The starting design is an antibody Fv that sits against a mostly helical face of a bacteriocin immunity protein from Streptococcus. All structures and binding effects described here are computed, not measured in a laboratory.

Target: MTEKEFTEELVDIILSDISMEERNIIIEAKNNIENNEFFYKIIFNLKLRLGFLGIKGKLSPVTSEFYAKLLHDFPGREWGVPIRKLPKDNK

Starting design: VH: QVQLVESGGVVVQPGGSLRLSCAASGFTFSSYAMHWVRQAPGKGLEWVSLINDGGSITHYSDSVKGRFTISRDNSKNSLYLQMNSLRTEDTALYYCAKEQGLYSSEEDEGAWGQGTLVTVSS VL: QSVLTQPPSASGTPGQRVTISCSGSSANIGIYNVNWYQHLPGTAPKLLIYSDNNRASGVPDRFSGSKSGTSASLAISGLQSEDEADYYCAADDLNPRIVFGGGTKLTVL

In silico complex, binder last:
């Protein structure tokens, strides 16, 4: 997955029906890409920030699917807590 | 009605152990993360611990890490806090709290119990 | 020391508007939702405001919440004697935990 493809996915999520809390996290990740932050830091922060919402069952379906892809495509951790269970789908 | 009822708070000596319970009703307990929050006499609220809906992931405040263990039994709609190596600064009213859900239904609203008093004193 | 900063006390007379501030950082309020709780000692804390500005069930519309940057605010208009209570803000933190303000004791004069 290229950085361009990843950025396009972030934009799609930002425009989706998600909470403001989720949207702010994704917007921050996009801003950090645009400011040339190291990609591994962007991924680490996404996994950490979305993971805590996931533990609490606060990921919408779109964000939950994206989070699962992050865990699959970028296994391993720098300073993050491993998230073993995704939140349940509701409705 | 969402209802959370804590029990097990007693007077205990420093270094002792105690297990708190919280009985939940009026919502699908297994669908929500749960918390313990405490309030020491004359102090504000302090978050103690959380556990995810399935019970597989736990987090603790630094003040209790290594001494307290949060757990749940979804078949009994019950939340627990095992407290070991108790200190006088653990004296507090301990609240069980339900996490806010993703949606705006009444069941999804966060809720608290009335608390159970733990006194750690010689 | 609480992670979120609230004034320790606030006061007003019946009918007035009172505002309680909650100051945090980019690690908590800047990213995550703010909740407000009303606490009458001897009772369960009560959720007033969730997700920055949504009133919980049964909360009068004279209670309102707002957030700007890393600070949040609870406003109580048309102050009534039963509003005398302790008020706490809370938010998630990026260092995975929940953080509370130190609480504000509201007195209705």
């Amino acid at each position: 997955m290229t950085e361009k493809e990843f950025t396009e996915e972030l934009v799609d999520i930002i425009l989706s029906d998600i909470s403001m809390e989720e949207r702010n996290i994704i917007i921050e990740a996009k801003n950090n890409i645009e400011n040339n932050e190291f990609f591994y830091k962007i991924i680490f922060n996404l996994k950490l920030r979305l993971g805590f919402l996931g533990i609490k069952g606060k990921l919408s379906p779109v964000t939950s699917e994206f989070y699962a892809k992050l865990l699959h495509d970028f296994p391993g951790r720098e300073w993050g807590v491993p998230i073993r269970k995704l939140p349940k789908d509701n409705k | 009605q969402v209802q959370l009822v804590e029990s097990g708070g007693v007077v205990v000596q420093p270094g002792g152990s105690l297990r708190l319970s919280c009985a939940a009703s009026g919502f699908t307990f297994s669908s929500y993360a749960m918390h313990w929050v405490r309030q020491a006499p004359g102090k504000g609220l302090e978050w103690v611990s959380l556990i995810n809906d399935g019970g597989s992931i736990t987090h603790y405040s630094d003040s209790v890490k290594g001494r307290f263990t949060i757990s749940r039994d979804n078949s009994k709609n019950s939340l627990y806090l095992q407290m070991n190596s108790l200190r006088t600064e653990d004296t507090a009213l301990y609240y069980c709290a339900k996490e806010q859900g993703l949606y705006s239904s009444e069941e999804d609203e966060g809720a608290w119990g009335q608390g159970t008093l733990v006194t750690v004193s010689s | 020391q609480s992670v979120l900063t609230q004034p320790p006390s606030a006061s007003g007379t019946p009918g007035q508007r009172v505002t309680i501030s909650c100051s945090g950082s980019s690690a908590n309020i800047g990213i995550y939702n703010v909740n407000w709780y009303q606490h009458l000692p001897g009772t369960a804390p009560k959720l007033l405001i969730y997700s920055d500005n949504n009133r919980a069930s049964g909360v009068p519309d004279r209670f309102s919440g707002s957030k700007s940057g890393t600070s949040a605010s609870l406003a109580i208009s048309g102050l009534q004697s039963e509003d005398e209570a302790d008020y706490y803000c809370a938010a998630d933190d990026l260092n995975p935990r929940i953080v509370f303000g130190g609480g504000t004791k509201l007195t209705v004069l």

Binder residues are marked HC (heavy chain) or LC (light chain) and numbered sequentially along each chain. Target F52 lies against HC L50 and LC D92, P96 and I98, while target I55 meets HC N52 and I57. HC E99 forms salt bridges with target K56 and K58, and LC D92 also pairs with K56. In CDR-L1, LC I31, Y32 and N33 cover the area around target E21 and I25.

## Mutant 1: CDR-H2 and CDR-L3

Carrying HC G54→Q + LC D93→F + LC R97→S, the binder is predicted to bind less well than the starting design, which remains the current lead. HC G54 has no persistent target contact, and LC D93 and R97 only graze target F52. The mutant cannot be placed reliably, and these sparse contacts do not explain the loss.

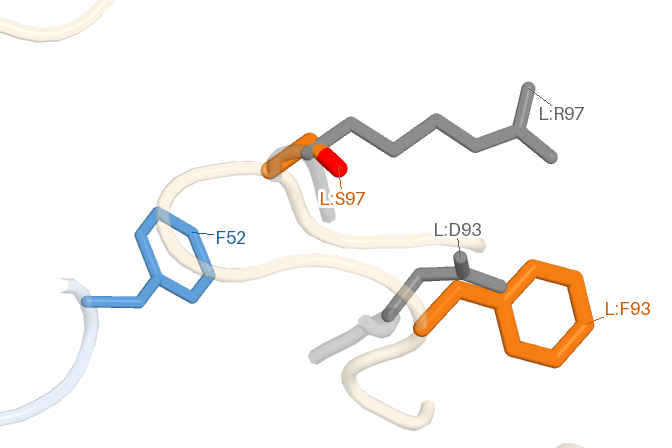
LC D93→F + LC R97→S near target F52, overlaid on the earlier pose, with old side chains gray, new ones orange and the target blue. Only one of the repeated predictions is pictured each time, with dashes for its possible hydrogen bonds; only those that persist from model to model count as bonds in the text.

## Mutant 2: HC position 57

With HC I57→L, the modelled association with the target seems to improve. Leucine rests against target I55 as isoleucine does. Elsewhere, HC L50 gains contact with target I55 and K56, and LC I31 gains a backbone hydrogen bond to target N24. Moving the side-chain branch may let the interface settle more closely. This mutant becomes the current lead.

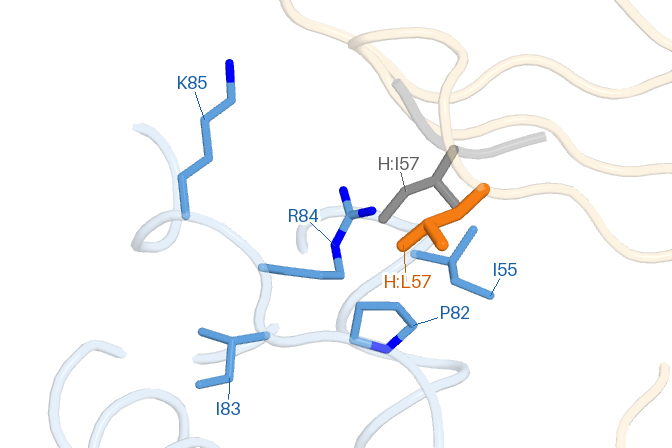
HC I57→L with target I55 and the stretch from P82 to K85.

## Mutant 3: HC position 30

Carrying HC S30→Q, the computed complex appears about as stable as the current lead. Neither side chain keeps contact with the target from this CDR-H1 site, which probably explains the indifference. Serine stays.

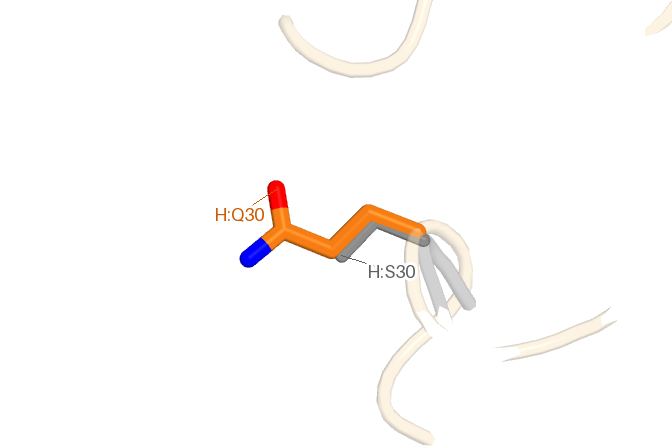
HC S30→Q, with no target residue near enough to draw.

## Mutant 4: HC position 52

If HC N52→Y is tested, it is expected to come out far behind the current lead. The asparagine in CDR-H2 lies against target I55, whereas the tyrosine mutant has no dependable placement. An aromatic ring may be too large for the space.

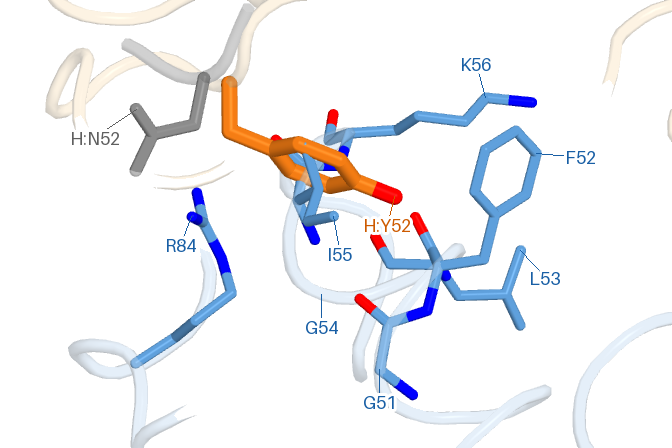
HC N52→Y overlaid on the earlier pose, near target F52, I55 and K56.

## Mutant 5: CDR-H1, CDR-H3 and CDR-L1

Carrying HC S30→N + HC L102→V + LC Y32→W, the binder is impaired in predicted binding relative to the current lead. In the lead, HC L102 touches target K58, LC Y32 touches target E21 and I25, and HC S30 has no lasting partner. The new contacts are uncertain, and no single substitution can be blamed. None is kept.

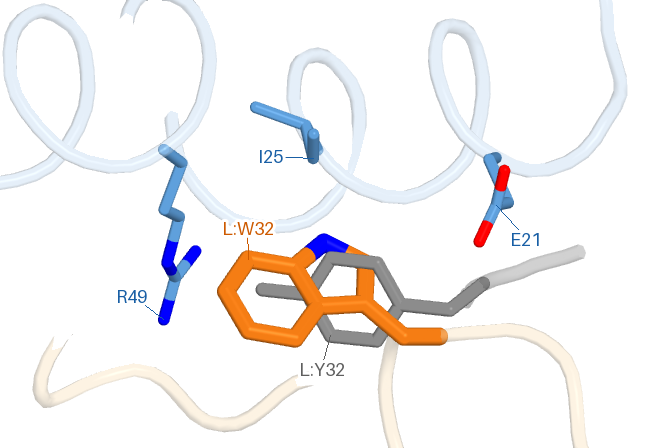
LC Y32→W with target E21, I25 and R49.

## Mutant 6: LC position 92

With LC D92→G, the predicted association deteriorates sharply. This CDR-L3 aspartate touches target F52 and forms a salt bridge with target K56, although it also lies near the like charge of target E21. Glycine yields no trustworthy bound model. The lost packing and charge pairing probably outweigh any relief of repulsion, and glycine may also loosen the loop. Aspartate stays.

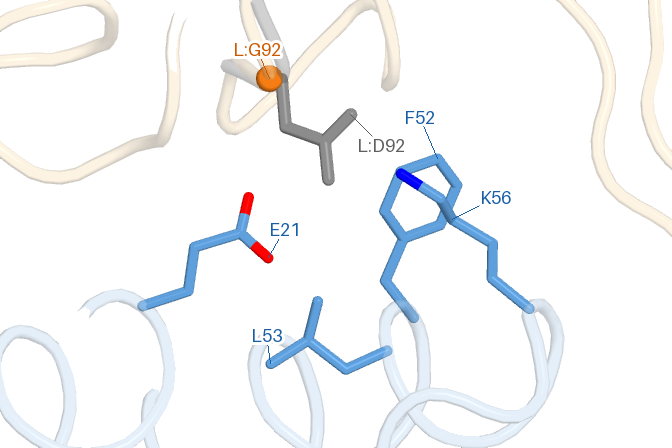
LC D92→G overlaid on the earlier pose, with target E21, F52, L53 and K56.

## Mutant 7: LC position 33

Carrying LC N33→G, the modelled complex appears less stable than the current lead. The backbone hydrogen bond to target E21 survives, but the packing against that residue disappears. This suggests that the side chain contributes something the backbone cannot, and glycine is set aside.

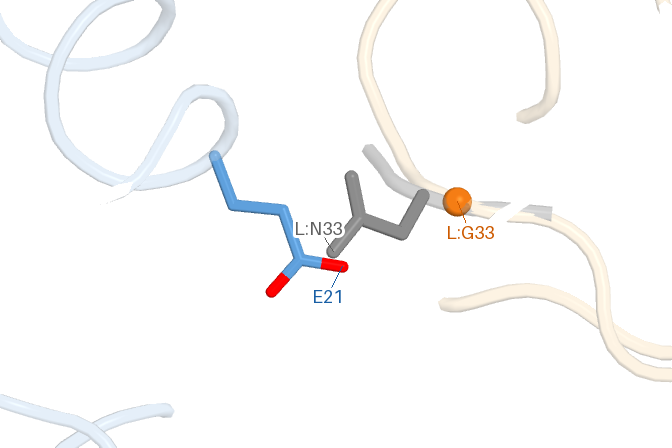
LC N33→G beside target E21.

## Mutant 8: LC position 96

If tested, LC P96→I is predicted to fall behind the current lead. Isoleucine touches target L48 and F52 just as proline does, but the binder shifts, and HC H59 and LC I98 lose contact with F52. A hydrogen bond gained between LC N33 and target E21 apparently does not compensate. Proline, which stays, may hold CDR-L3 in a shape that lets other residues gather around F52.

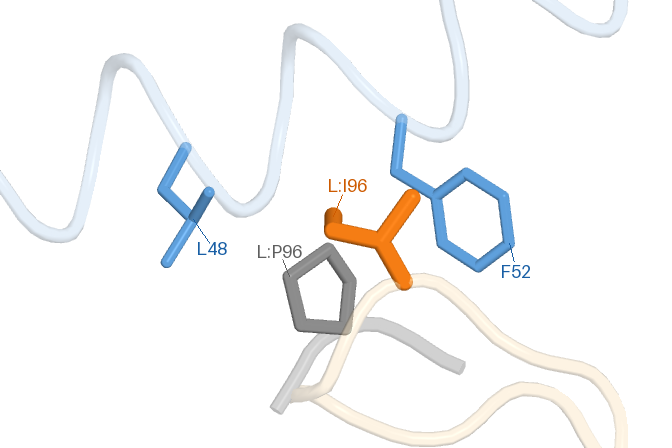
LC P96→I with target L48 and F52.

## Mutant 9: HC position 108

Carrying HC D108→N, the binder is essentially unchanged in predicted binding. Neither residue engages the target steadily, so this CDR-H3 charge seems to matter little. The current lead stands.

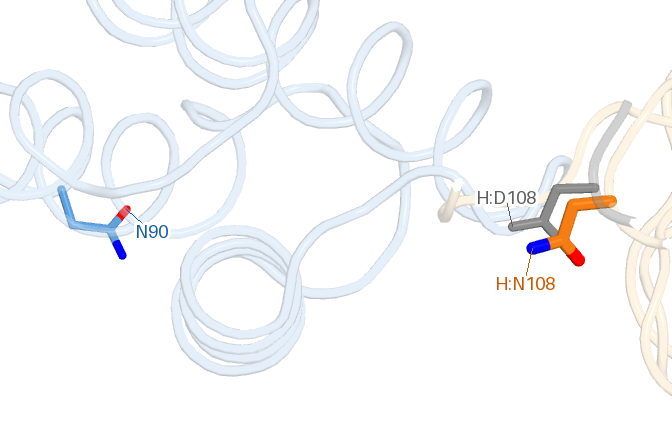
HC D108→N with target N90.

## Mutant 10: CDR-H1, CDR-L1 and CDR-L3

With HC S31→Q + LC I31→K + LC P96→Y, the computed association seems to deteriorate greatly. In the current lead, HC S31 has no stable contact, LC I31 makes a backbone hydrogen bond to target N24, and LC P96 fits against target L48 and F52. The mutant's position is unresolved. Losing proline is a plausible cause, given mutant 8, but the substitutions cannot be separated, and all are dropped.

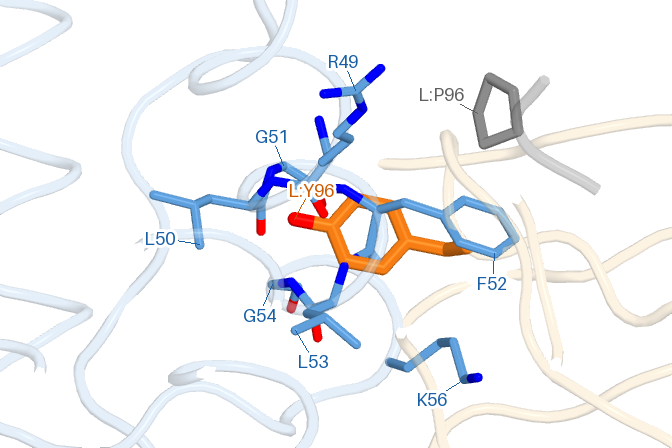
LC P96→Y overlaid on the earlier pose, near target R49, F52 and L53.

## Mutant 11: HC position 52

Carrying HC N52→W, the predicted complex appears far less stable than the current lead. No reliable arrangement emerges to show what replaces the asparagine's contact with target I55. Tyrosine and tryptophan fare alike, which strengthens the inference that this site lacks room for a large ring.

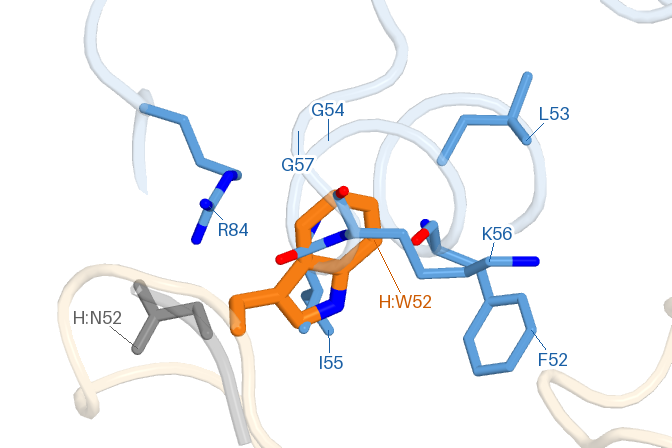
HC N52→W overlaid on the earlier pose, near target F52, I55 and K56.

## Mutant 12: HC position 102

If HC L102→R is tested, it is expected to come out ahead of the current lead. Leucine in CDR-H3 lies against target K58, while arginine lies against S60 in the same target loop. A long side chain with a polar tip may suit this polar stretch better, although no new salt bridge is seen. Arginine is carried forward.

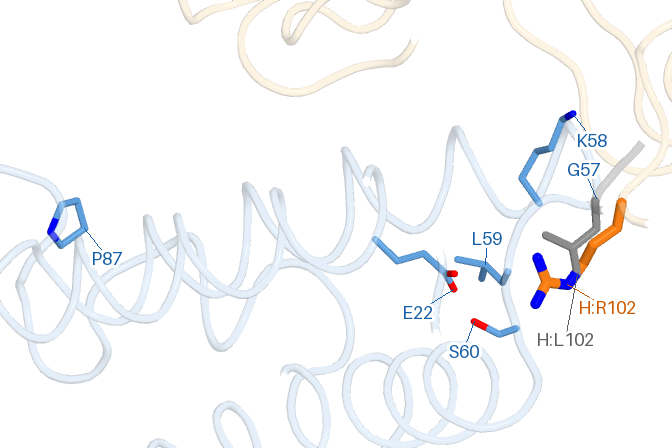
HC L102→R with target E22, K58, L59 and S60.

## Mutant 13: LC position 32

Carrying LC Y32→D, the binder is severely impaired in predicted binding relative to the current lead. Tyrosine covers target E21 and I25, and the mutant cannot be positioned with confidence. Aspartate offers little nonpolar surface and would bring a negative charge near E21, either of which could account for the loss. Tyrosine stays.

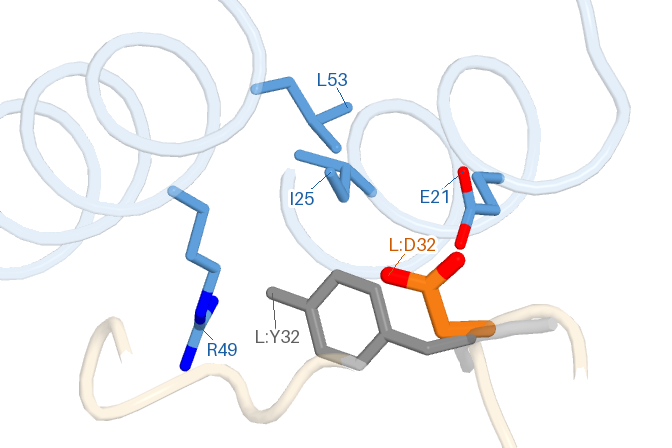
LC Y32→D overlaid on the earlier pose, with target E21, I25, R49 and L53.

## Mutant 14: HC position 50

With HC L50→I, the modelled association seems to improve. Leucine touches target F52, I55 and K56, while isoleucine in this model retains I55 and K56. The contacts alone do not explain the gain, though a β-branched side chain may fit the site better. This mutant becomes the current lead.

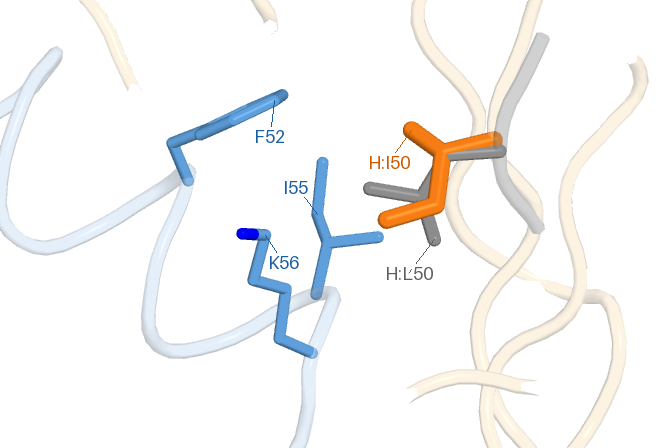
HC L50→I with target F52, I55 and K56.

## Mutant 15: LC position 94

Carrying LC L94→E, the computed complex appears about as stable as the current lead. Packing against target R49 gives way to a salt bridge with it, and LC I31 stops packing against target N24. The charge pair may only repay the lost packing and the cost of shedding water. Leucine is retained.

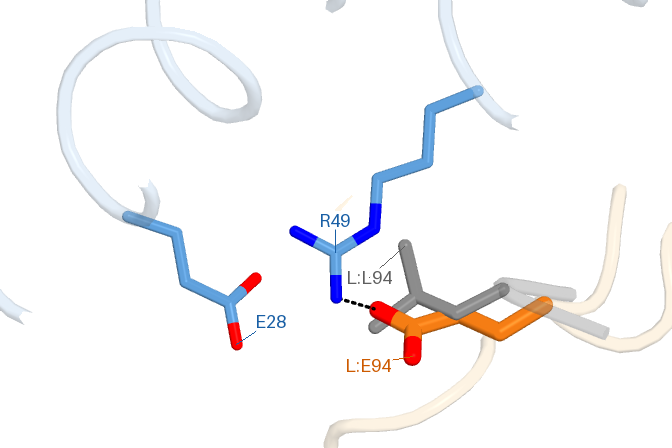
LC L94→E with target E28 and R49.

## Mutant 16: CDR-L1

If tested, LC G30→A + LC Y32→V + LC N33→Y is predicted to come out ahead of the current lead. LC A30, like glycine, only brushes target N24. LC V32 keeps the contact with target E21 but gives up I25. LC Y33 preserves the packing and backbone hydrogen bond with E21 and also reaches target M20, lying against it and hydrogen bonding to its backbone.

Nearby, LC I31 picks up target I25, and LC S26 and A27 gain backbone hydrogen bonds to target R49. The loop seems to settle as a unit, so the credit belongs to the combination, which is carried forward.

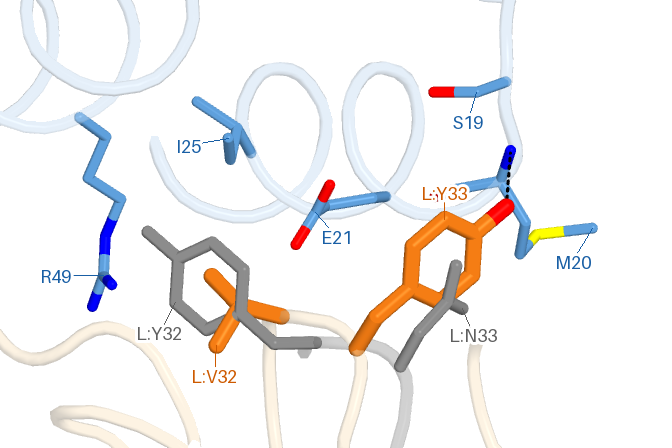
LC Y32→V + LC N33→Y with target M20, E21, I25 and R49.

## Mutant 17: CDR-H2 and CDR-L1

Carrying HC L57→F + LC S26→M + LC Y33→F, the binder is predicted to bind far less well than the current lead, and its placement is uncertain. Phenylalanine at LC 33 lacks the hydroxyl that probably bonds to the backbone of target M20. HC F57 might crowd target I55, and LC M26 might disturb the backbone hydrogen bond to target R49. Any of these could contribute, and none of the substitutions is kept.

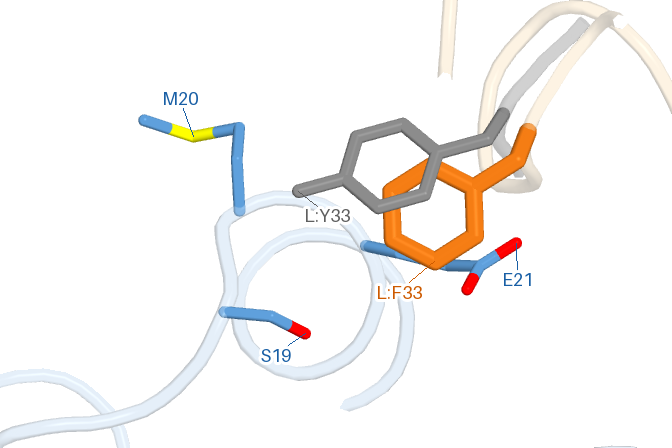
LC Y33→F overlaid on the earlier pose, with target S19, M20 and E21.

## What the target favors

The best design overall is mutant 16, which carries HC L50→I + HC I57→L + HC L102→R + LC G30→A + LC Y32→V + LC N33→Y. It is predicted to bind far better than the starting design, and its interface is modelled with confidence.

Final design: VH: QVQLVESGGVVVQPGGSLRLSCAASGFTFSSYAMHWVRQAPGKGLEWVSIINDGGSLTHYSDSVKGRFTISRDNSKNSLYLQMNSLRTEDTALYYCAKEQGRYSSEEDEGAWGQGTLVTVSS VL: QSVLTQPPSASGTPGQRVTISCSGSSANIAIVYVNWYQHLPGTAPKLLIYSDNNRASGVPDRFSGSKSGTSASLAISGLQSEDEADYYCAADDLNPRIVFGGGTKLTVL

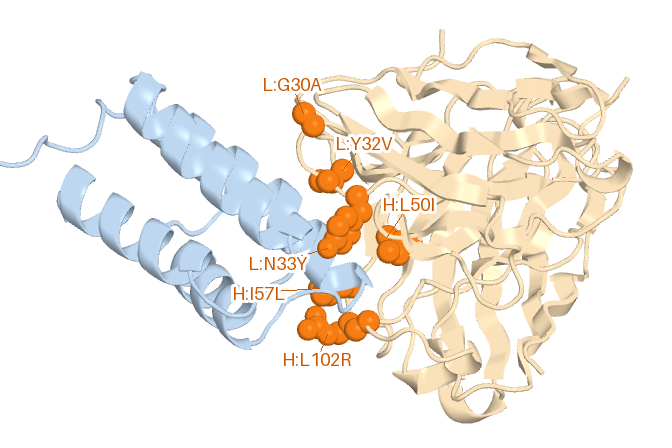
The final complex, with the target pale blue, the binder pale orange and side chains that differ from the start as orange spheres.

The predictions favor a close, largely nonpolar fit around target F52 and I55. HC W47 and I50 join LC P96 and I98 around F52, while HC I50, L57 and the compact N52 meet I55. Small changes in aliphatic shape at HC 50 and 57 are rewarded. Beside this patch, the target's lysines take acidic partners, with LC D92 pairing with K56 and HC E99 with K58, and arginine is preferred to leucine at HC 102.

Around target M20 and E21, the favored CDR-L1 combines valine at LC 32 with a hydrogen-bonding tyrosine at LC 33. It also lays LC I31 across target N24, I25, E28 and R49 and makes backbone hydrogen bonds to N24 and R49.

The predictions argue against large aromatics at HC 52, glycine at LC 33 or 92, aspartate at LC 32 beside target E21, and replacing the proline at LC 96. They show no clear benefit from trading packing for a salt bridge at LC 94, or from the single substitutions at HC 30 and 108, which lack steady contact with the target.